# Stepwise mutation of a nanobody against a YlxP-like protein

The target was a YlxP-like protein from Bacillota.

Target sequence: MIIGCGRITLYLADGHSLKDKRRVLQSIISRMRSKFNVAVAEIADQDLWQKITLGIAVIGGNSAHAGSQLQAIIDWLEAEPRLRVGEVETEIL

Starting nanobody: DVQLVESGGGLVQAGGSLRLSCAASGFTVYKYLVYWGRQAPGKGREWVSFILARIRATAYASSVKGRFTISRDNAKNTLYLQMNNLKPEDTALYYCAKGDSLPGGGYSESWGQGTQVTVSS

This is the structural model for those sequences.
């Protein structure tokens, strides 16, 4: 079993409160789970209103497949107009 | 047509360094997941490292972490693997690959023919 992990920093493009952040975040997490076979959660920066730190994990039959799934999720996030993707860290376990 | 041509392999003593190159054509390296794999004699293919499209997110097999560094040069459309502190266990045919994500969670790959790395005693 291969686990692909990602730590993804996101920035709200147009938000002014934690309430705005929570609404966008809930939307993103729900849609990500619907589109991908992924475990996802906000893992840091919960008290910051412009910054989101997501943790994601995918299961792959091999490391290349896990990498492909991580890439697909990042591509999908980059297409979201309400967010800007910042730093991304990846690891294969 | 996608083509991947590896170079830079050779014979090196344990503890030495090599830098592998993978010249790509038919696609833009920056826009795709790209990676290095290797195959030792009598063994299956082993993943070594990847770098994600458009960002500097990387990952490494535990056996090479801290010794190998993947990078790319977008101007030259070339993927690199810097291999330091080489060990006899690193002896293998090294090849680069382009990964593609498919609908439904699948993936596809295109591979080069490889460059031989032999690490002696």
């Amino acid at each position: 079993m291969i686990i692909g992990c990602g730590r993804i920093t996101l920035y709200l493009a147009d938000g002014h409160s934690l309430k705005d952040k929570r609404r966008v975040l809930q939307s993103i997490i729900s849609r990500m789970r619907s589109k991908f076979n992924v475990a996802v959660a906000e893992i840091a920066d919960q008290d910051l209103w412009q910054k989101i730190t997501l943790g994601i994990a995918v299961i792959g039959g091999n490391s290349a497949h896990a990498g492909s799934q991580l890439q697909a999720i990042i591509d999908w996030l980059e297409a979201e107009p309400r967010l800007r993707v910042g730093e991304v860290e990846t690891e294969i376990l | 047509d996608v083509q991947l041509v590896e170079s830079g392999g050779g014979l090196v003593q344990a503890g030495g360094s090599l830098r592998l190159s993978c010249a790509a054509s038919g696609f833009t390296v920056y826009k795709y997941l790209v990676y290095w794999g290797r195959q030792a004699p009598g063994k299956g293919r082993e993943w070594v490292s990847f770098i994600l499209a458009r960002i500097r997110a990387t990952a490494y097999a535990s056996s090479v972490k801290g010794r190998f560094t993947i990078s790319r040069d977008n101007a030259k459309n070339t993927l690199y693997l810097q291999m330091n502190n080489l060990k006899p266990e690193d002896t293998a045919l090294y090849y680069c690959a382009k990964g593609d994500s498919l609908p439904g969670g699948g993936y596809s790959e295109s591979w080069g023919q490889g460059t031989q790395v032999t690490v002696s005693s």

All structures and effects described here were predicted by a structural model and, though plausible, have not been verified by experiment.

## 1. A59->Y

The mutation A59->Y, in CDR2, was predicted to diminish binding greatly. The alanine had rested against target E91 on a strand, whereas the tyrosine variant could not be placed reliably on the target. The ring was probably too large for the space. The starting design remained the template, the best design so far and the basis for the next step.

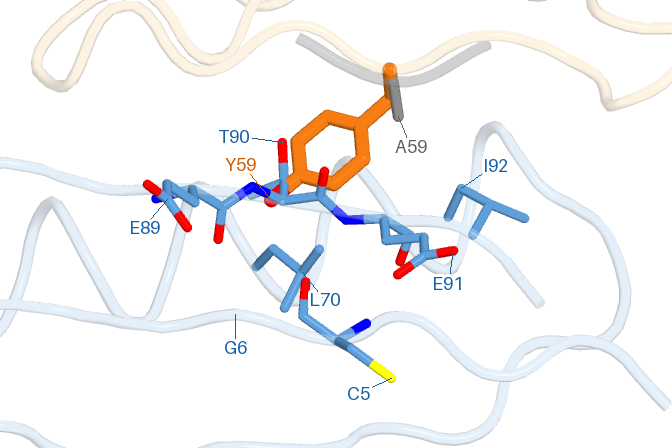
A59->Y laid onto the earlier pose, with the old side chain gray, the new one orange and target residues, including T90, E91 and I92, blue. Only one of the repeated predictions is pictured each time, with dashes for its possible hydrogen bonds; the text follows the consensus of the predictions, so the two can differ.

## 2. I55->V

With I55->V in CDR2, the modelled interface improved, and this variant became the template. Isoleucine had touched target I74 and V88. Valine, one carbon smaller, kept only V88, while nanobody A59 gained a contact with target I92. The shorter side chain may have let the loop settle closer to the target strand.

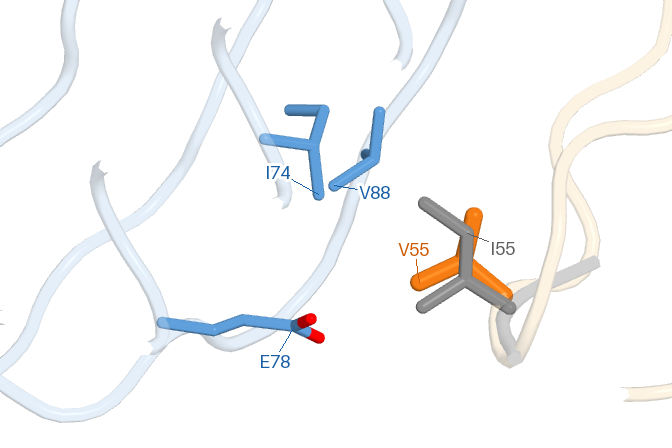
I55->V with target I74, E78 and V88.

## 3. Y107->F

Predicted binding was essentially unchanged by Y107->F in CDR3, which was not kept. Phenylalanine lay against target A64, H65 and S68 as tyrosine had, but lacked the hydroxyl for a hydrogen bond to target N62. That bond therefore seemed to contribute little.

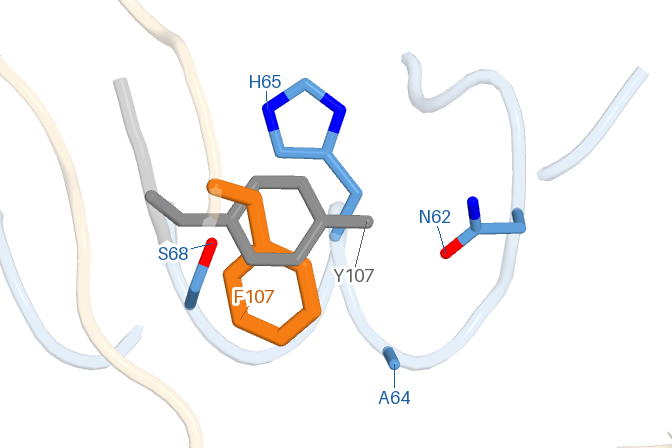
Y107->F with target N62, A64, H65 and S68.

## 4. Y107->Q

Y107->Q was far inferior by the score and was discarded. The model found no dependable binding arrangement for it. Since the hydroxyl had been dispensable, the likely cause was loss of the ring, whose broad face covered the target helix as a flexible, polar glutamine could not.

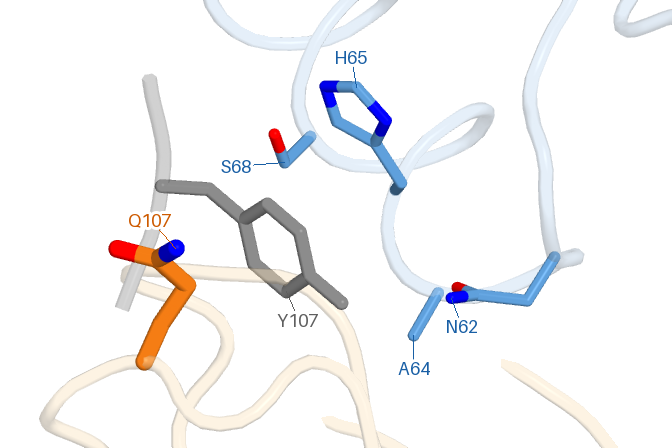
Y107->Q laid onto the earlier pose, with target N62, A64, H65 and S68.

## 5. A57->S

The CDR2 variant A57->S was predicted to bind more weakly, so alanine stayed. It had sat against target V88, E89 and T90. Serine lost E89 but formed hydrogen bonds with T90, and nanobody R56 gained polar links to target E78 and G86. However, nanobody A59 lost target E91 and I92, and nanobody Y107 lost target A64. The new polar interactions apparently did not repay the lost packing.

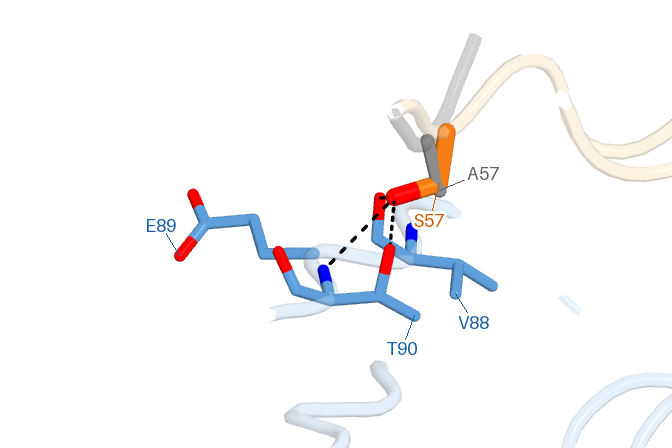
A57->S with target V88, E89 and T90.

## 6. A59->V

A59->V sharply reduced predicted binding and was dropped. In the template, alanine touched target E91 and I92; with valine, the nanobody's placement became uncertain. Even a modest branched side chain seemed too bulky here.

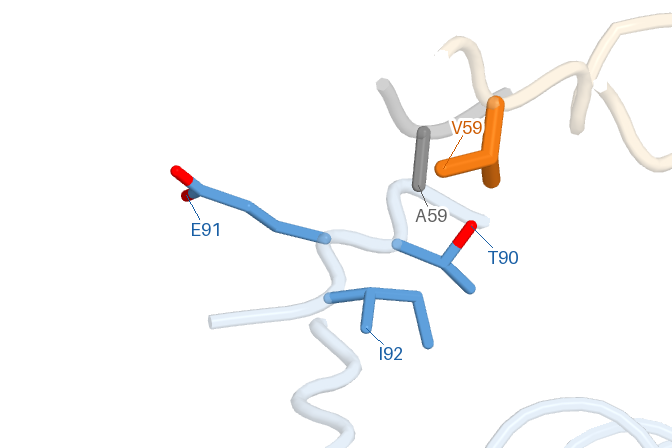
A59->V with target T90, E91 and I92.

## 7. G106->S

G106->S in CDR3 left predicted binding about the same and was not adopted. Glycine had only grazed target S68, and serine made no consistent contact. Nanobody L33 also lost its contact with S68, apparently at little cost.

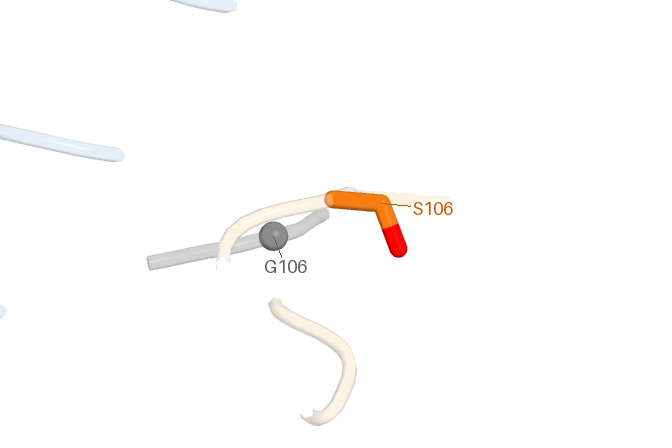
G106->S, with no target residue near enough to be drawn.

## 8. T58->N

The modelled interface deteriorated severely with T58->N in CDR2, and threonine was retained. Its backbone had formed a hydrogen bond to target T90, but the variant had no reliable pose. Asparagine has the same backbone, so the contact alone did not explain the loss. Threonine favors extended conformations and may have held this segment in position.

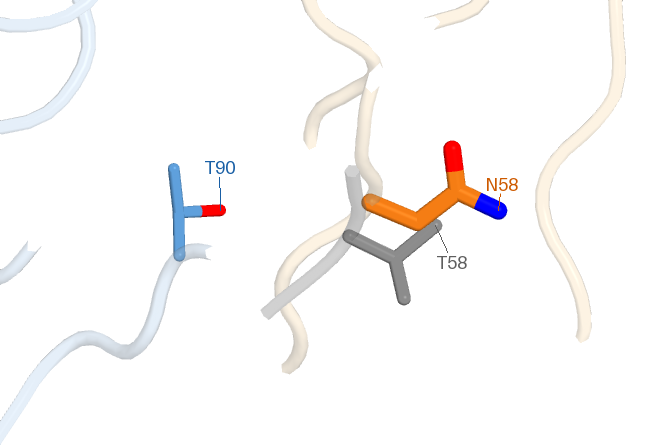
T58->N with target T90.

## 9. A59->Y

Tried on the template carrying V55, A59->Y was again far inferior by the score and was rejected. Alanine's contacts with target E91 and I92 gave way to an uncertain placement. Shortening residue 55 had evidently made no room for the ring.

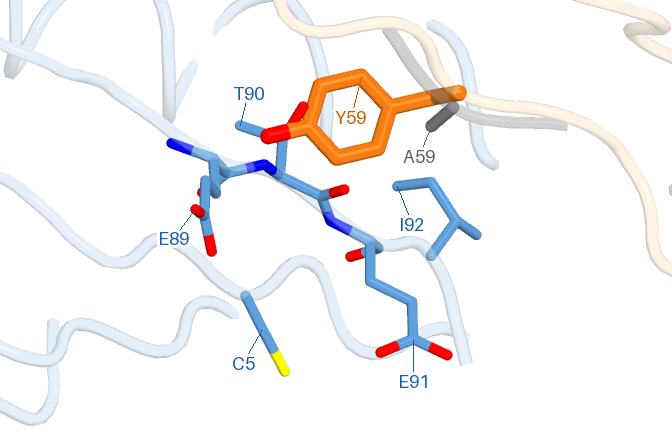
A59->Y laid onto the earlier pose, with target C5 and E89 through I92.

## 10. G99->V

G99->V in CDR3 was predicted to boost binding and joined V55 in the template. Glycine had made no lasting contact, and valine only brushed target S68, while nanobody Y107 lost target A64. These contacts hardly explained the gain. Valine may have steadied the loop by restricting its backbone.

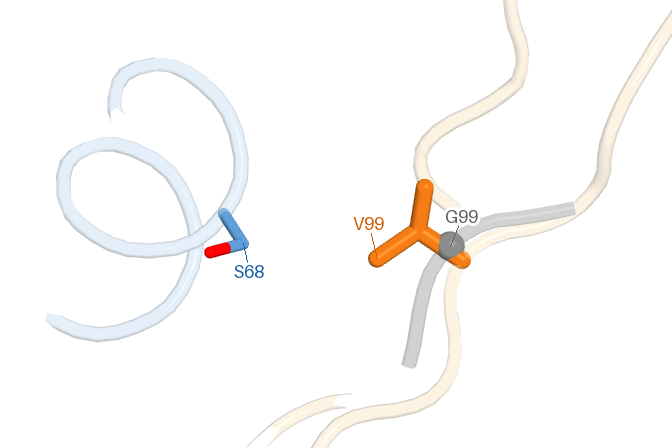
G99->V with target S68.

## 11. R54->E

Predicted binding was reduced by R54->E in CDR2, and the template stood. Arginine had formed salt bridges with D75 and E78 on the target helix. Glutamate made no stable contact, as expected of a negative side chain facing an acidic patch.

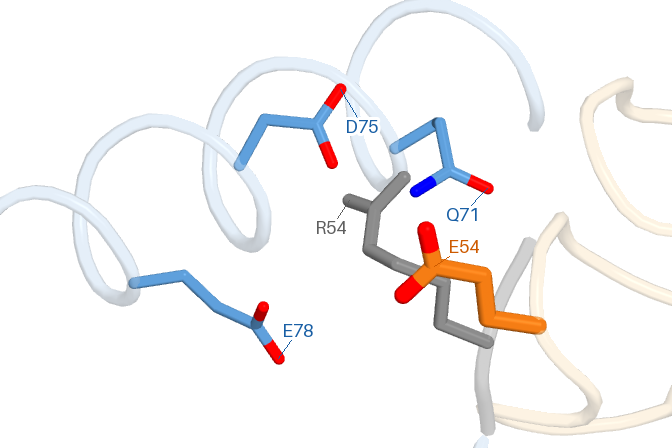
R54->E with target Q71, D75 and E78.

## 12. F50->V

The CDR2 variant F50->V was predicted to bind much more weakly and was set aside. Phenylalanine had spanned target G67 on the helix and I92 on the strand. With valine the model settled on no trustworthy pose, perhaps because so short a side chain left that space empty.

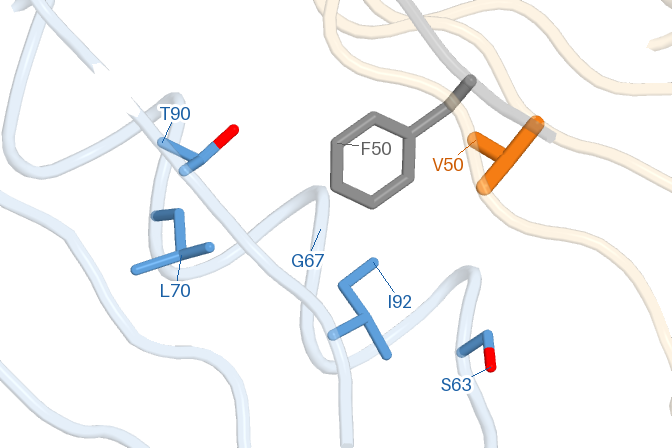
F50->V with target S63, G67, L70, T90 and I92.

## 13. A59->L

With A59->L, the modelled interface deteriorated greatly, so alanine was kept. Leucine touched target T90, E91 and I92, where alanine in this template touched only E91. Yet nanobody T58 lost its backbone hydrogen bond to target T90, and nanobody A57 lost target V88. Nanobody F50 shifted from target G67 to S63 and A64, and nanobody R56 gained a salt bridge to target E78. Leucine probably won its own contacts by wedging its neighbors off the strand.

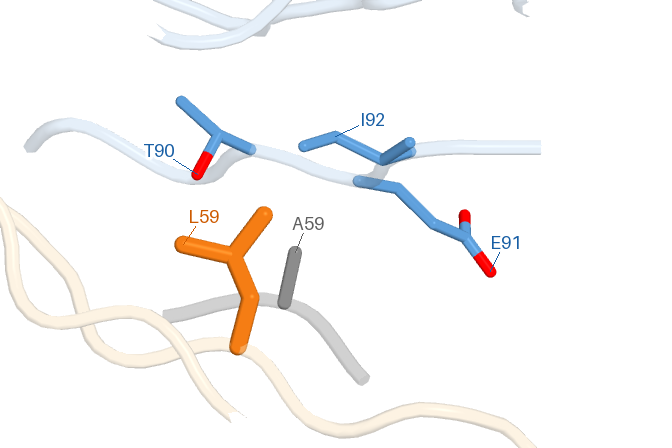
A59->L with target T90, E91 and I92.

## 14. R54->T

R54->T was far inferior by the score and was not carried forward. The salt bridges to target D75 and E78 gave way to a faint contact with E78, although nanobody A53 gained packing against target Q71. Both mutations of R54 pointed to the value of a long, positive side chain. The contacts did not explain why neutral threonine cost more than glutamate.

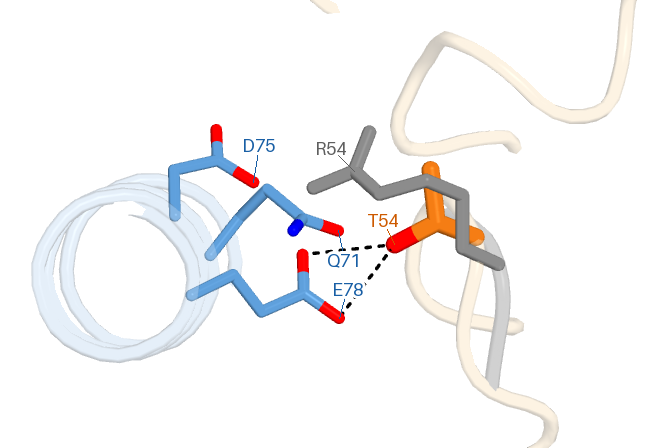
R54->T with target Q71, D75 and E78.

## 15. F50->L

F50->L was predicted to diminish binding, though less than valine had, and was also discarded. Leucine kept target I92 but lost G67, while nanobody Y107 regained target A64. The order of phenylalanine, leucine and valine suggested that this site rewarded a large hydrophobic side chain.

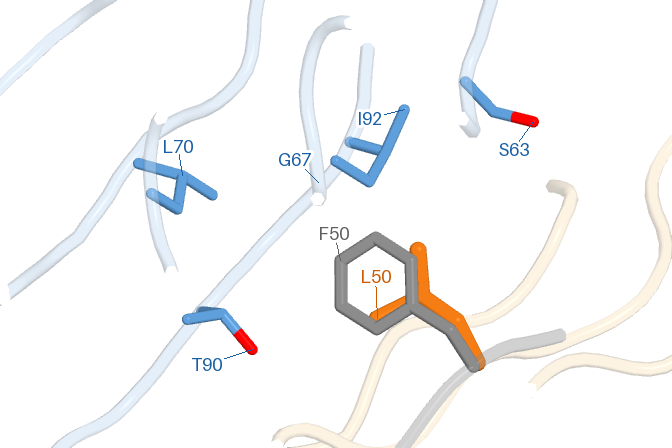
F50->L with target S63, G67, L70, T90 and I92.

## 16. L52->F

The CDR2 variant L52->F was predicted to bind more tightly and became the template. Leucine had touched only target Q71, whereas phenylalanine also reached G67 and L70 on the helix and T90 on the strand. Nearby, nanobody L33 gained target Q71, nanobody F50 moved from target G67 to S63 and A64, and nanobody Y35 lost target A64. The ring probably filled the groove between helix and strand more completely, using room left by the lack of a side chain on target G67.

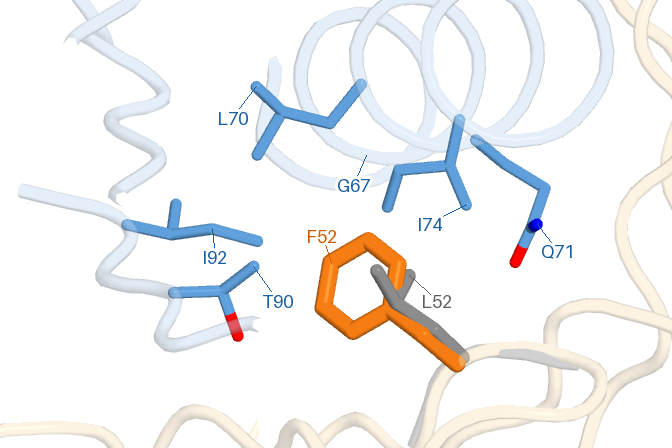
L52->F with target residues including G67, L70, Q71 and T90.

## 17. S101->V

S101->V in CDR3 was about level by the score, and serine stayed. Its hydrogen bond to the backbone of target S68 was exchanged for packing against S68, Q71 and A72, while nanobody G105 lost its backbone hydrogen bond to target H65. Gains and losses appeared to cancel.

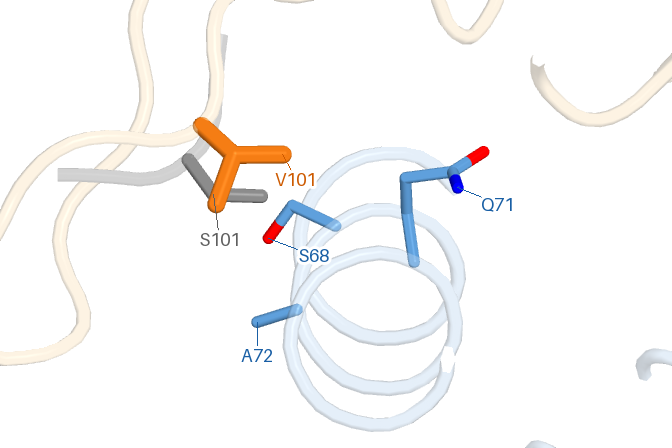
S101->V with target S68, Q71 and A72.

## 18. Y107->M

Y107->M reduced predicted binding and was rejected. Methionine still touched target A64, H65 and S68 but made no hydrogen bond to N62. Phenylalanine had shown the same pattern without penalty on an earlier template, so the flat, rigid ring was probably what mattered.

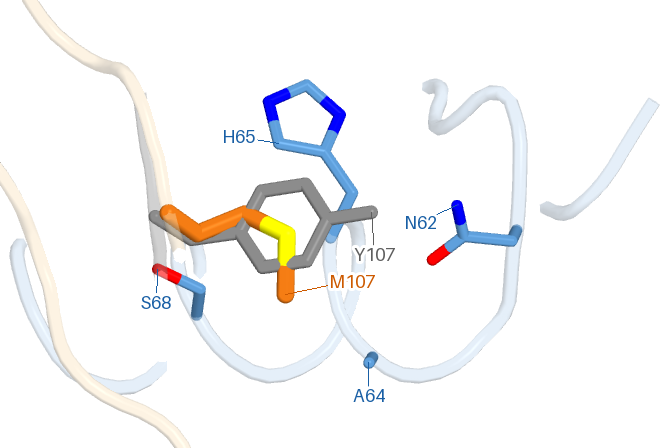
Y107->M with target N62, A64, H65 and S68.

## 19. R56->N

Predicted binding was practically unchanged by R56->N in CDR2, and the template was retained. Neither side chain engaged the target consistently, which fitted the lack of effect.

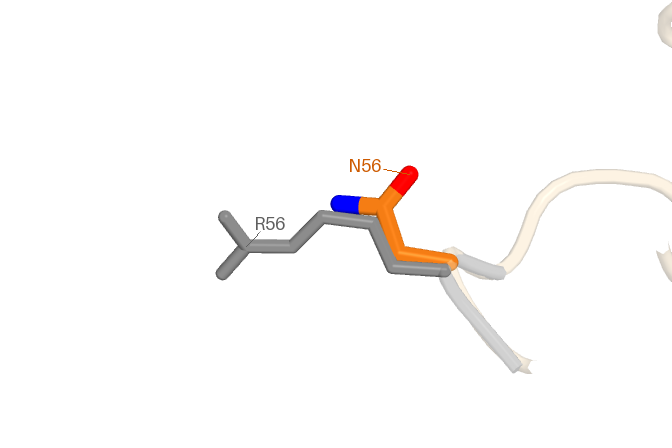
R56->N, with no target residue near enough to be drawn.

## The final design and what the target favored

The best design carried I55->V/G99->V/L52->F. It was predicted to bind much more tightly than the starting nanobody, and its interface was modelled with confidence.

Final nanobody: DVQLVESGGGLVQAGGSLRLSCAASGFTVYKYLVYWGRQAPGKGREWVSFIFARVRATAYASSVKGRFTISRDNAKNTLYLQMNNLKPEDTALYYCAKVDSLPGGGYSESWGQGTQVTVSS

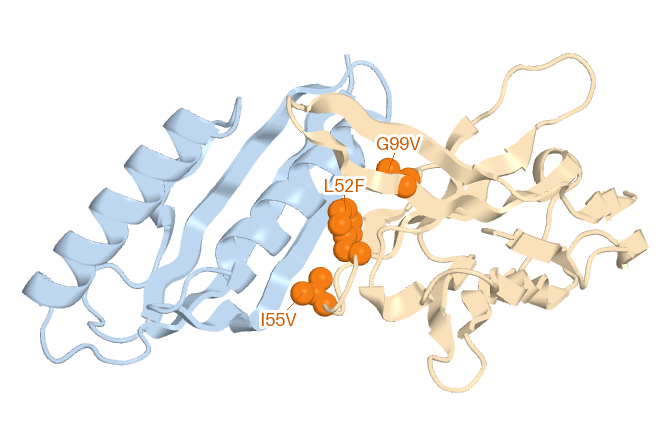
The final complex, with the target pale blue, the nanobody pale orange and the side chains that differ from the start as orange spheres.

The predictions favored a binder whose CDR2 filled the groove between the target's helix and strand. This called for phenylalanines at positions 50 and 52, and arginine at 54 opposite target D75 and E78. Along the strand, compact side chains did best: valine at 55, alanine at 57 and 59, and threonine at 58, whose backbone bonded to target T90. In CDR3, the model preferred valine to glycine at 99, and an aromatic ring at 107 against target A64, H65 and S68. Nanobody L33, W47 and K65 also contacted the target but were not varied, while positions 56, 101 and 106 each tolerated the one mutation tried.

The changes to avoid, by these predictions, were added bulk at 59, a smaller side chain at 50, loss of the arginine at 54 or the ring at 107, serine at 57 and asparagine at 58.